The surface covered by the binder, a nanobody, lies on a DUF5678 domain-containing protein from Acidobacteriota and spans part of a helix, neighbouring strands and adjoining loops. Every structure and effect described here is computed rather than measured.

Target sequence: MATLEQIINEARALTPAERRRLHQVLERELEQPAPAKESKPAYPTHEQERAWLEAHRDEYLGEWVALDGDRLLAHGPDARKVYEAARAKGVEAPFVERVQPKVDAFMGGWL

Starting binder: DVQLVESGGGLVQAGGSLGLSCAASGTISSDAFMGWYRQAPGKQREMVATSLDARYIDYADSAKGRFTISRDNAKNTVYLQMNSLKPEDTAVYYCNYWALRGSYGTDDYWGQGTQVTVSS

Numbering runs sequentially along each chain, without an antibody scheme, and substitutions always belong to the binder. Each trial is built on and compared with the reference, the best design so far. Initially this is the starting binder, which cannot be placed reliably on the target.

The first trial changes leucine 100 to glutamate and glycine 105 to histidine, both in CDR3, and is predicted to impair binding. Neither design has a dependable pose, so contacts cannot explain the loss.

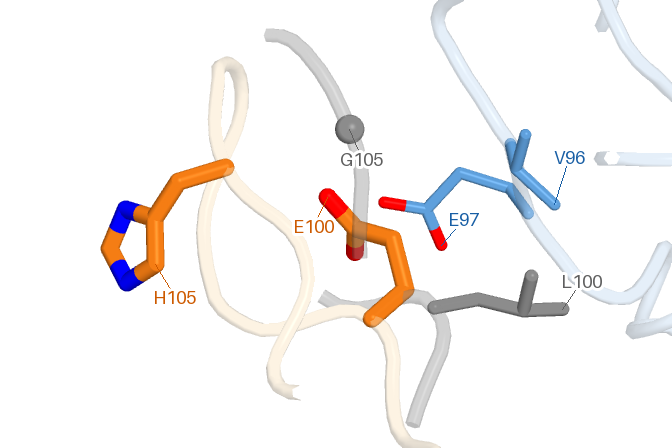
Leu100 to Glu and Gly105 to His with target Val96 and Glu97, showing old side chains in gray, new ones in orange and target residues in blue. Only one of the repeated predictions is pictured each time, with dashes for its possible hydrogen bonds; a bond that most other predictions lack is treated as absent in the text.

With phenylalanine 33 to leucine in CDR1 and leucine 52 to phenylalanine in CDR2, predicted performance is about on par with the reference. Exchanging these hydrophobic side chains leaves the placement unresolved, and neither is retained.

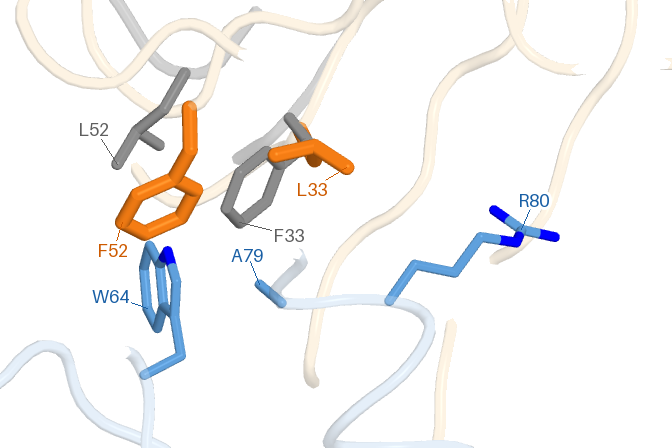
Phe33 to Leu and Leu52 to Phe with target Trp64, Ala79 and Arg80.

The model suggests that leucine 100 to valine with threonine 106 to tyrosine hinders recognition. These CDR3 changes in bulk again yield no trustworthy contacts to interpret.

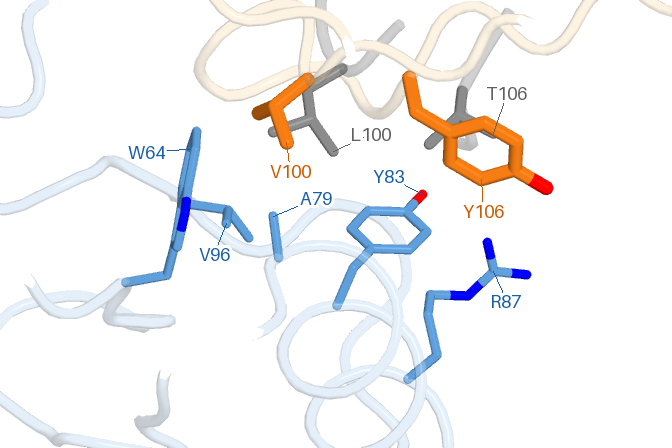
Leu100 to Val and Thr106 to Tyr with target Trp64, Tyr83 and Val96.

The effect of phenylalanine 33 to isoleucine, tyrosine 56 to alanine, aspartate 58 to asparagine and threonine 106 to proline is to improve predicted binding greatly. A defined pose emerges, with Ile33 against target Trp64 and Pro106 against target Tyr83, both aliphatic groups on aromatic rings. In CDR2, Ala56 meets target Arg98 and Asn58 meets target Pro77. The gain cannot be assigned to one substitution, and all four enter the reference.

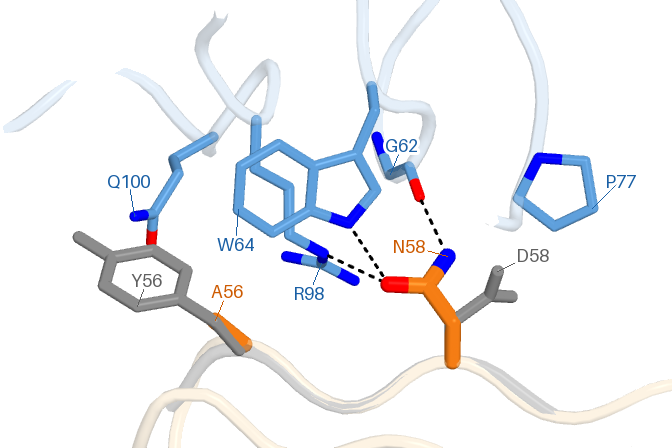
Asp58 to Asn and Tyr56 to Ala with target Trp64, Pro77 and Arg98.

The variant combining threonine 50 to alanine, asparagine 58 to serine, glycine 102 to alanine and glycine 105 to isoleucine is expected to be a far weaker binder. Ser58 replaces packing against target Pro77 with a hydrogen bond to its backbone. Positions 50 and 102 stay without a persistent partner, and 105 still only grazes target Tyr83. New contacts appear elsewhere, so the loss is not readily explained, although replacing two glycines may constrain CDR3.

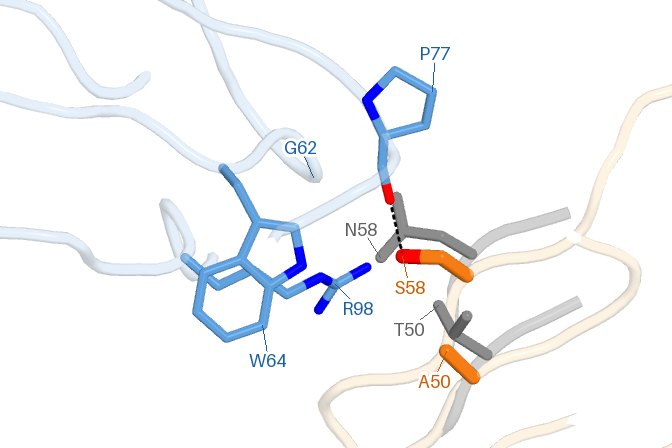
Asn58 to Ser and Thr50 to Ala with target Gly62, Trp64, Pro77 and Arg98.

With isoleucine 33 to asparagine and aspartate 108 to tyrosine, modelled recognition is much poorer. The binder gives up a hydrophobic contact with target Trp64 and the CDR3 carboxylate that forms a salt bridge with target Arg80. Either loss could explain why the pose becomes uncertain.

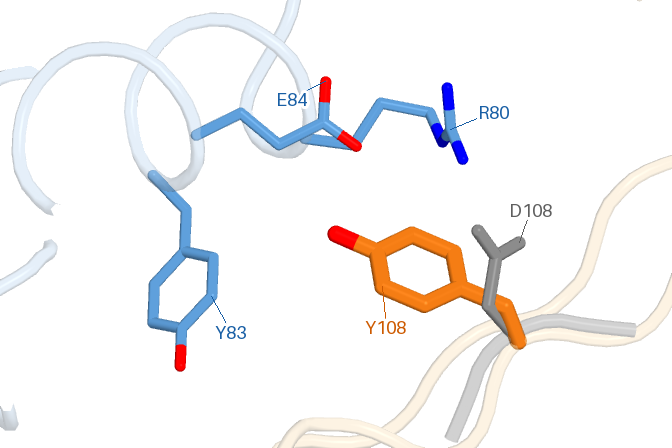
Asp108 to Tyr with target Arg80, Tyr83 and Glu84.

Aspartate 31 to serine with asparagine 58 to aspartate is predicted to impair binding. Position 31 has no stable partner in either form. Asp58 keeps the contact with target Pro77 and adds a hydrogen bond to Trp64 and a salt bridge with Arg98. The cost of stripping water from a carboxylate may outweigh these gains.

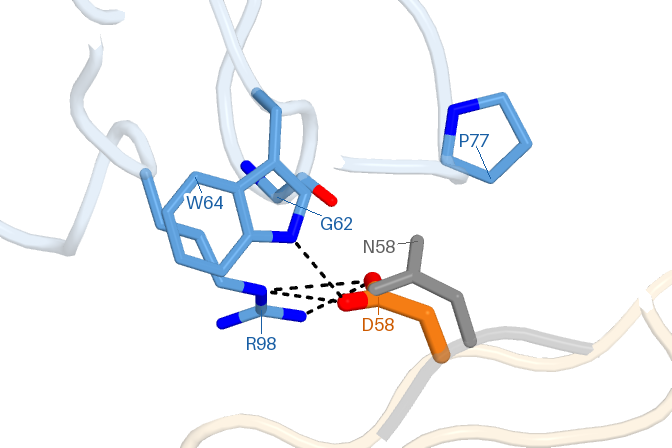
Asn58 to Asp with target Trp64, Pro77 and Arg98.

Paired instead with tryptophan 98 to phenylalanine, asparagine 58 to aspartate performs worse than the reference in the prediction. Asp58 again bonds to target Trp64 and Arg98, but leaves Pro77. The smaller CDR3 ring keeps target Arg80 and Tyr83 while losing Ala79, and binder Trp110 gains contact with Arg80. Both losses implicate Asp58 without isolating it.

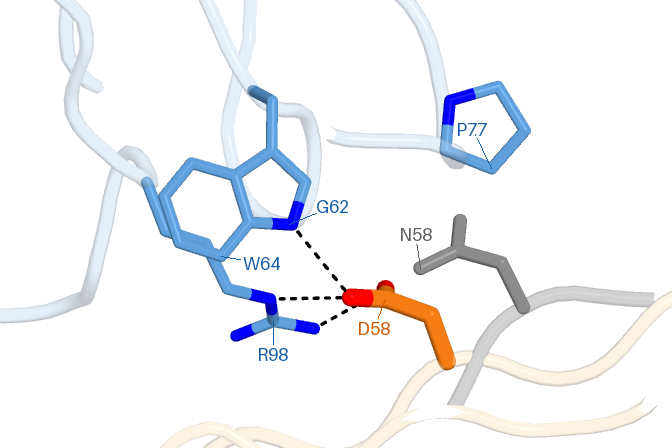
Asn58 to Asp with target Gly62, Trp64, Pro77 and Arg98.

The model suggests that leucine 52 to tryptophan with asparagine 96 to tryptophan severely hinders recognition. Leu52 rests on target Trp64, and Asn96 in CDR3 lightly brushes target Arg80. The variant has no reliable placement, perhaps because one or both indole rings crowd the interface.

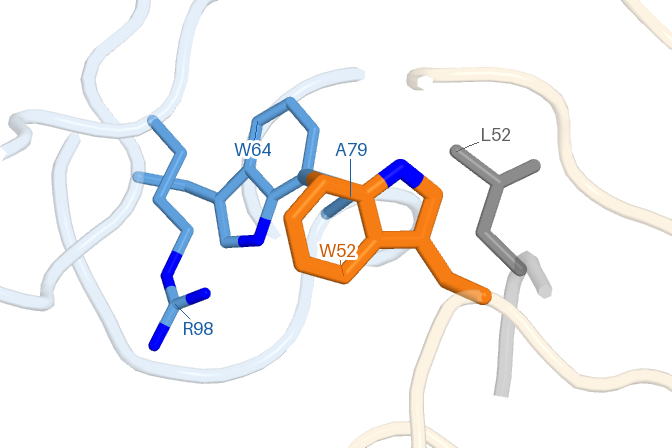
Leu52 to Trp with target Trp64, Ala79 and Arg98.

The effect of arginine 55 to leucine with alanine 56 to leucine is a large reduction in predicted binding. In the reference, Arg55 contacts target Leu111 and makes a backbone hydrogen bond to target Arg98, against which Ala56 sits. The pose becomes uncertain, possibly because a larger residue at 56 obstructs this close approach.

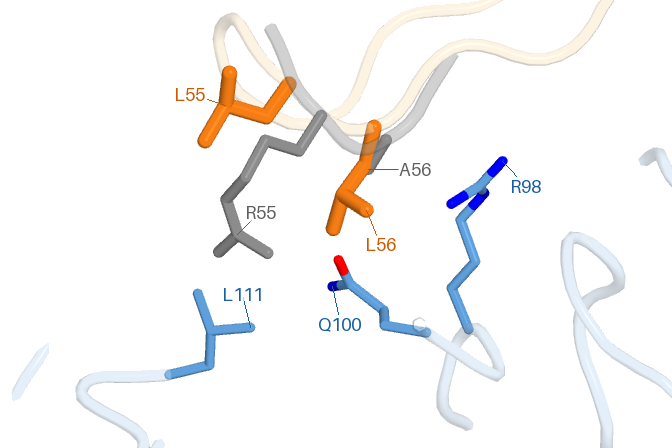
Ala56 to Leu and Arg55 to Leu with target Arg98, Gln100 and Leu111.

The variant carrying isoleucine 33 to serine and alanine 56 to serine is expected to bind far more weakly. Hydroxyl groups replace the nonpolar side chains touching target Trp64 and Arg98, and no dependable pose remains. Serine probably offers too little hydrophobic surface for Trp64, though position 56 may contribute.

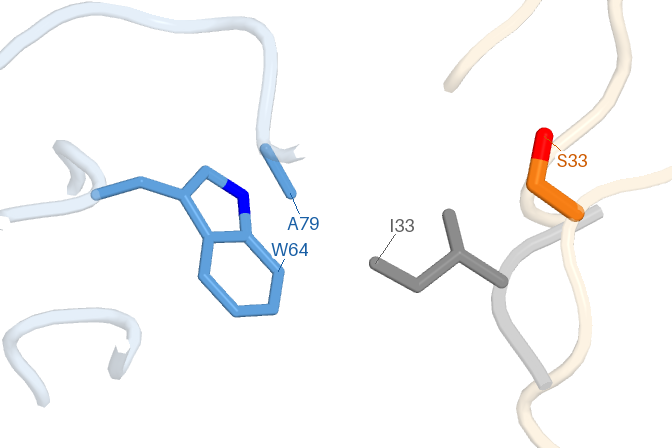
Ile33 to Ser with target Trp64 and Ala79.

With serine 30 to valine, tryptophan 98 to leucine, leucine 100 to arginine and proline 106 to valine, computed recognition is far poorer. Ser30 has no lasting contact, but the other three original residues all press on target Tyr83, with Trp98 also covering Ala79 and Arg80, and Leu100 reaching Val96. Disrupting this hydrophobic cluster plausibly explains the loss of a defined pose.

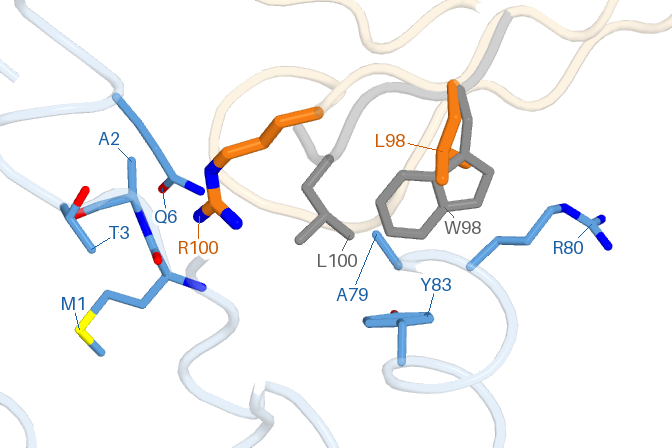
Leu100 to Arg and Trp98 to Leu with target Ala79, Arg80 and Tyr83.

Together, aspartate 31 to serine, isoleucine 33 to leucine, leucine 52 to phenylalanine and arginine 55 to asparagine impair predicted binding. The pose shifts, and Leu33 leaves target Trp64 to skim Ala79, suggesting that shape matters alongside hydrophobicity. Phe52 keeps Trp64, Asn55 keeps the backbone bond to target Arg98 but loses Leu111, and position 31 remains unengaged.

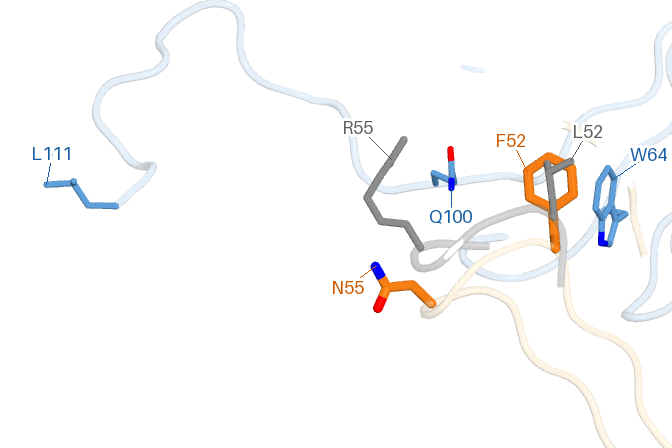
Arg55 to Asn and Leu52 to Phe with target Trp64, Gln100 and Leu111.

The variant with aspartate 31 to methionine and leucine 100 to tryptophan is predicted to perform far worse than the reference. Its placement is unresolved. Since Asp31 has no regular partner, the likelier cause is tryptophan fitting poorly where Leu100 meets target Tyr83 and Val96.

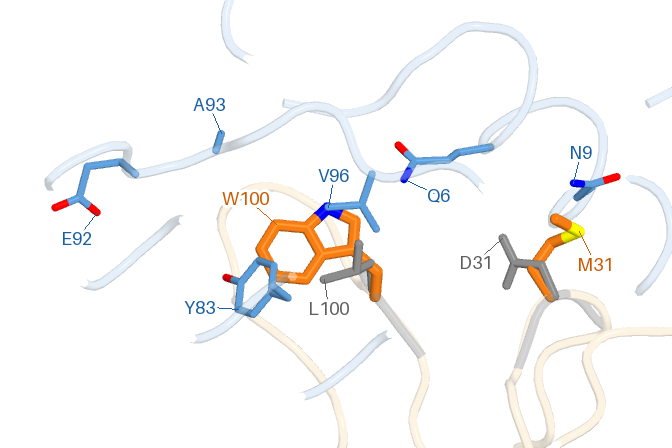
Leu100 to Trp and Asp31 to Met with target Tyr83, Ala93 and Val96.

The model suggests that arginine 55 to asparagine with tyrosine 104 to arginine enhances recognition, and both join the reference. Position 55 keeps its backbone bond to target Arg98 while releasing Leu111, so that contact appears dispensable. Position 104 in CDR3 has no consistent partner before or after, and the contacts leave the gain unexplained.

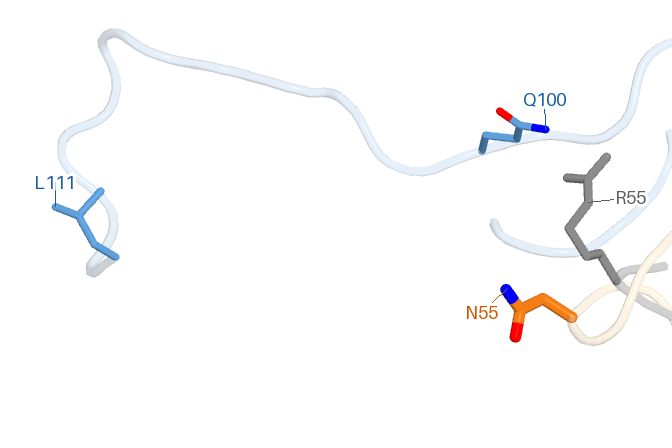
Arg55 to Asn with target Gln100 and Leu111.

The effect of isoleucine 33 to arginine with aspartate 107 to serine is to reduce predicted binding sharply. Asp107 has no sustained contact, whereas Ile33 lies against target Trp64. A long, charged side chain probably suits that site poorly, and the binder can no longer be placed with assurance.

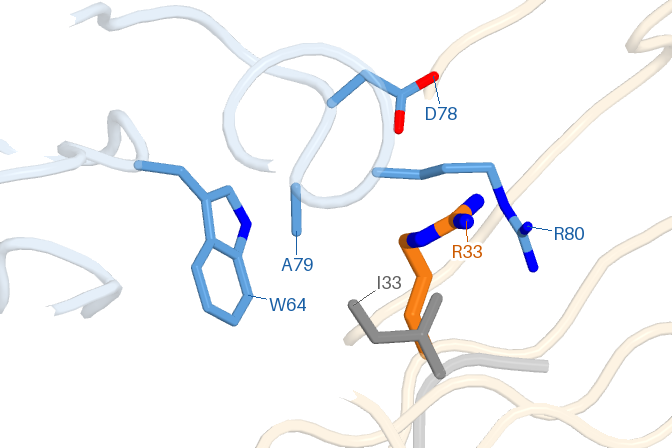
Ile33 to Arg with target Trp64, Asp78 and Arg80.

The variant with alanine 56 to phenylalanine, isoleucine 57 to leucine, asparagine 58 to aspartate and arginine 101 to isoleucine is expected to be a much weaker binder, and its pose is unreliable. Ile57 and Arg101 have no steady partners in the reference. Bulk at 56 beside target Arg98 and charge at 58 beside target Pro77 are plausible causes.

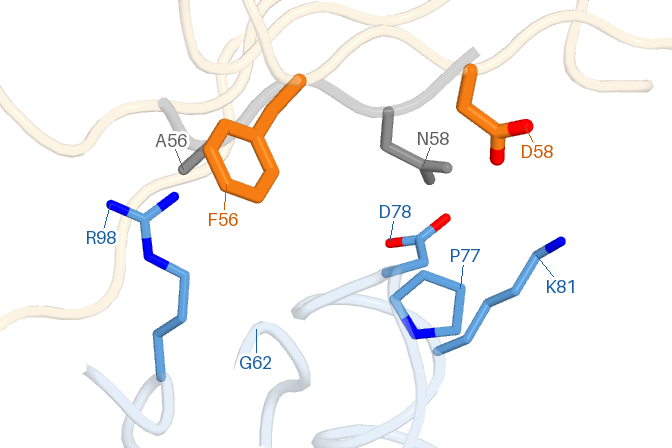
Asn58 to Asp and Ala56 to Phe with target Pro77, Asp78 and Arg98.

With leucine 52 to lysine and aspartate 53 to serine, modelled recognition is better, and both substitutions are kept. Lys52 still lies against target Trp64, presumably through its methylene groups, and position 53 remains without a firm partner. Binder Asn55 gains a backbone hydrogen bond to target Gln100, suggesting a small adjustment of CDR2 that either substitution could cause.

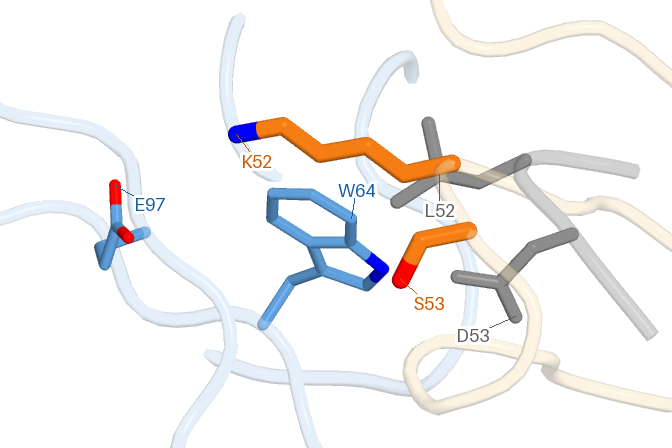
Leu52 to Lys and Asp53 to Ser with target Trp64 and Glu97.

This design is the best overall. It is predicted to bind far better than the starting binder, with moderate confidence in its interface.

Final binder: DVQLVESGGGLVQAGGSLGLSCAASGTISSDAIMGWYRQAPGKQREMVATSKSANAINYADSAKGRFTISRDNAKNTVYLQMNSLKPEDTAVYYCNYWALRGSRGPDDYWGQGTQVTVSS

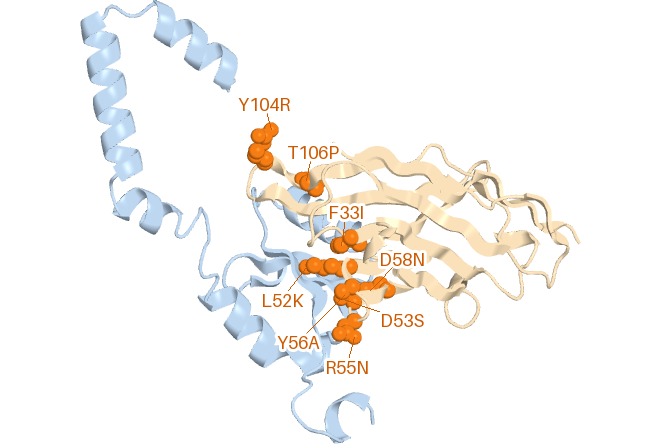
The final complex, with the target in pale blue, the binder in pale orange and side chains that differ from the start as orange spheres.

On the target's strands, the predictions favor covering Trp64 with Ile33 and Lys52, while binder residues 55 and 57 make backbone hydrogen bonds to Arg98. They favor a small alanine at 56 and a neutral amide at 58, which in the final design touches target Pro77 and hydrogen bonds to Trp64, Arg98 and the Gly62 backbone.

On the helix, they favor a hydrophobic cluster of binder Trp98, Leu100 and Pro106 around target Tyr83, with the acidic Asp108 paired to target Arg80. Framework residues Tyr37, Met47 and Trp110, unvaried here, complete the interface over target Pro77, Asp78 and Arg80.

The predictions argue against polar or charged residues at binder position 33, bulk at 56, aspartate at 58, tryptophan at 52 or 100, and removal of Trp98 or Asp108. Because every trial combines substitutions, these preferences remain inferences.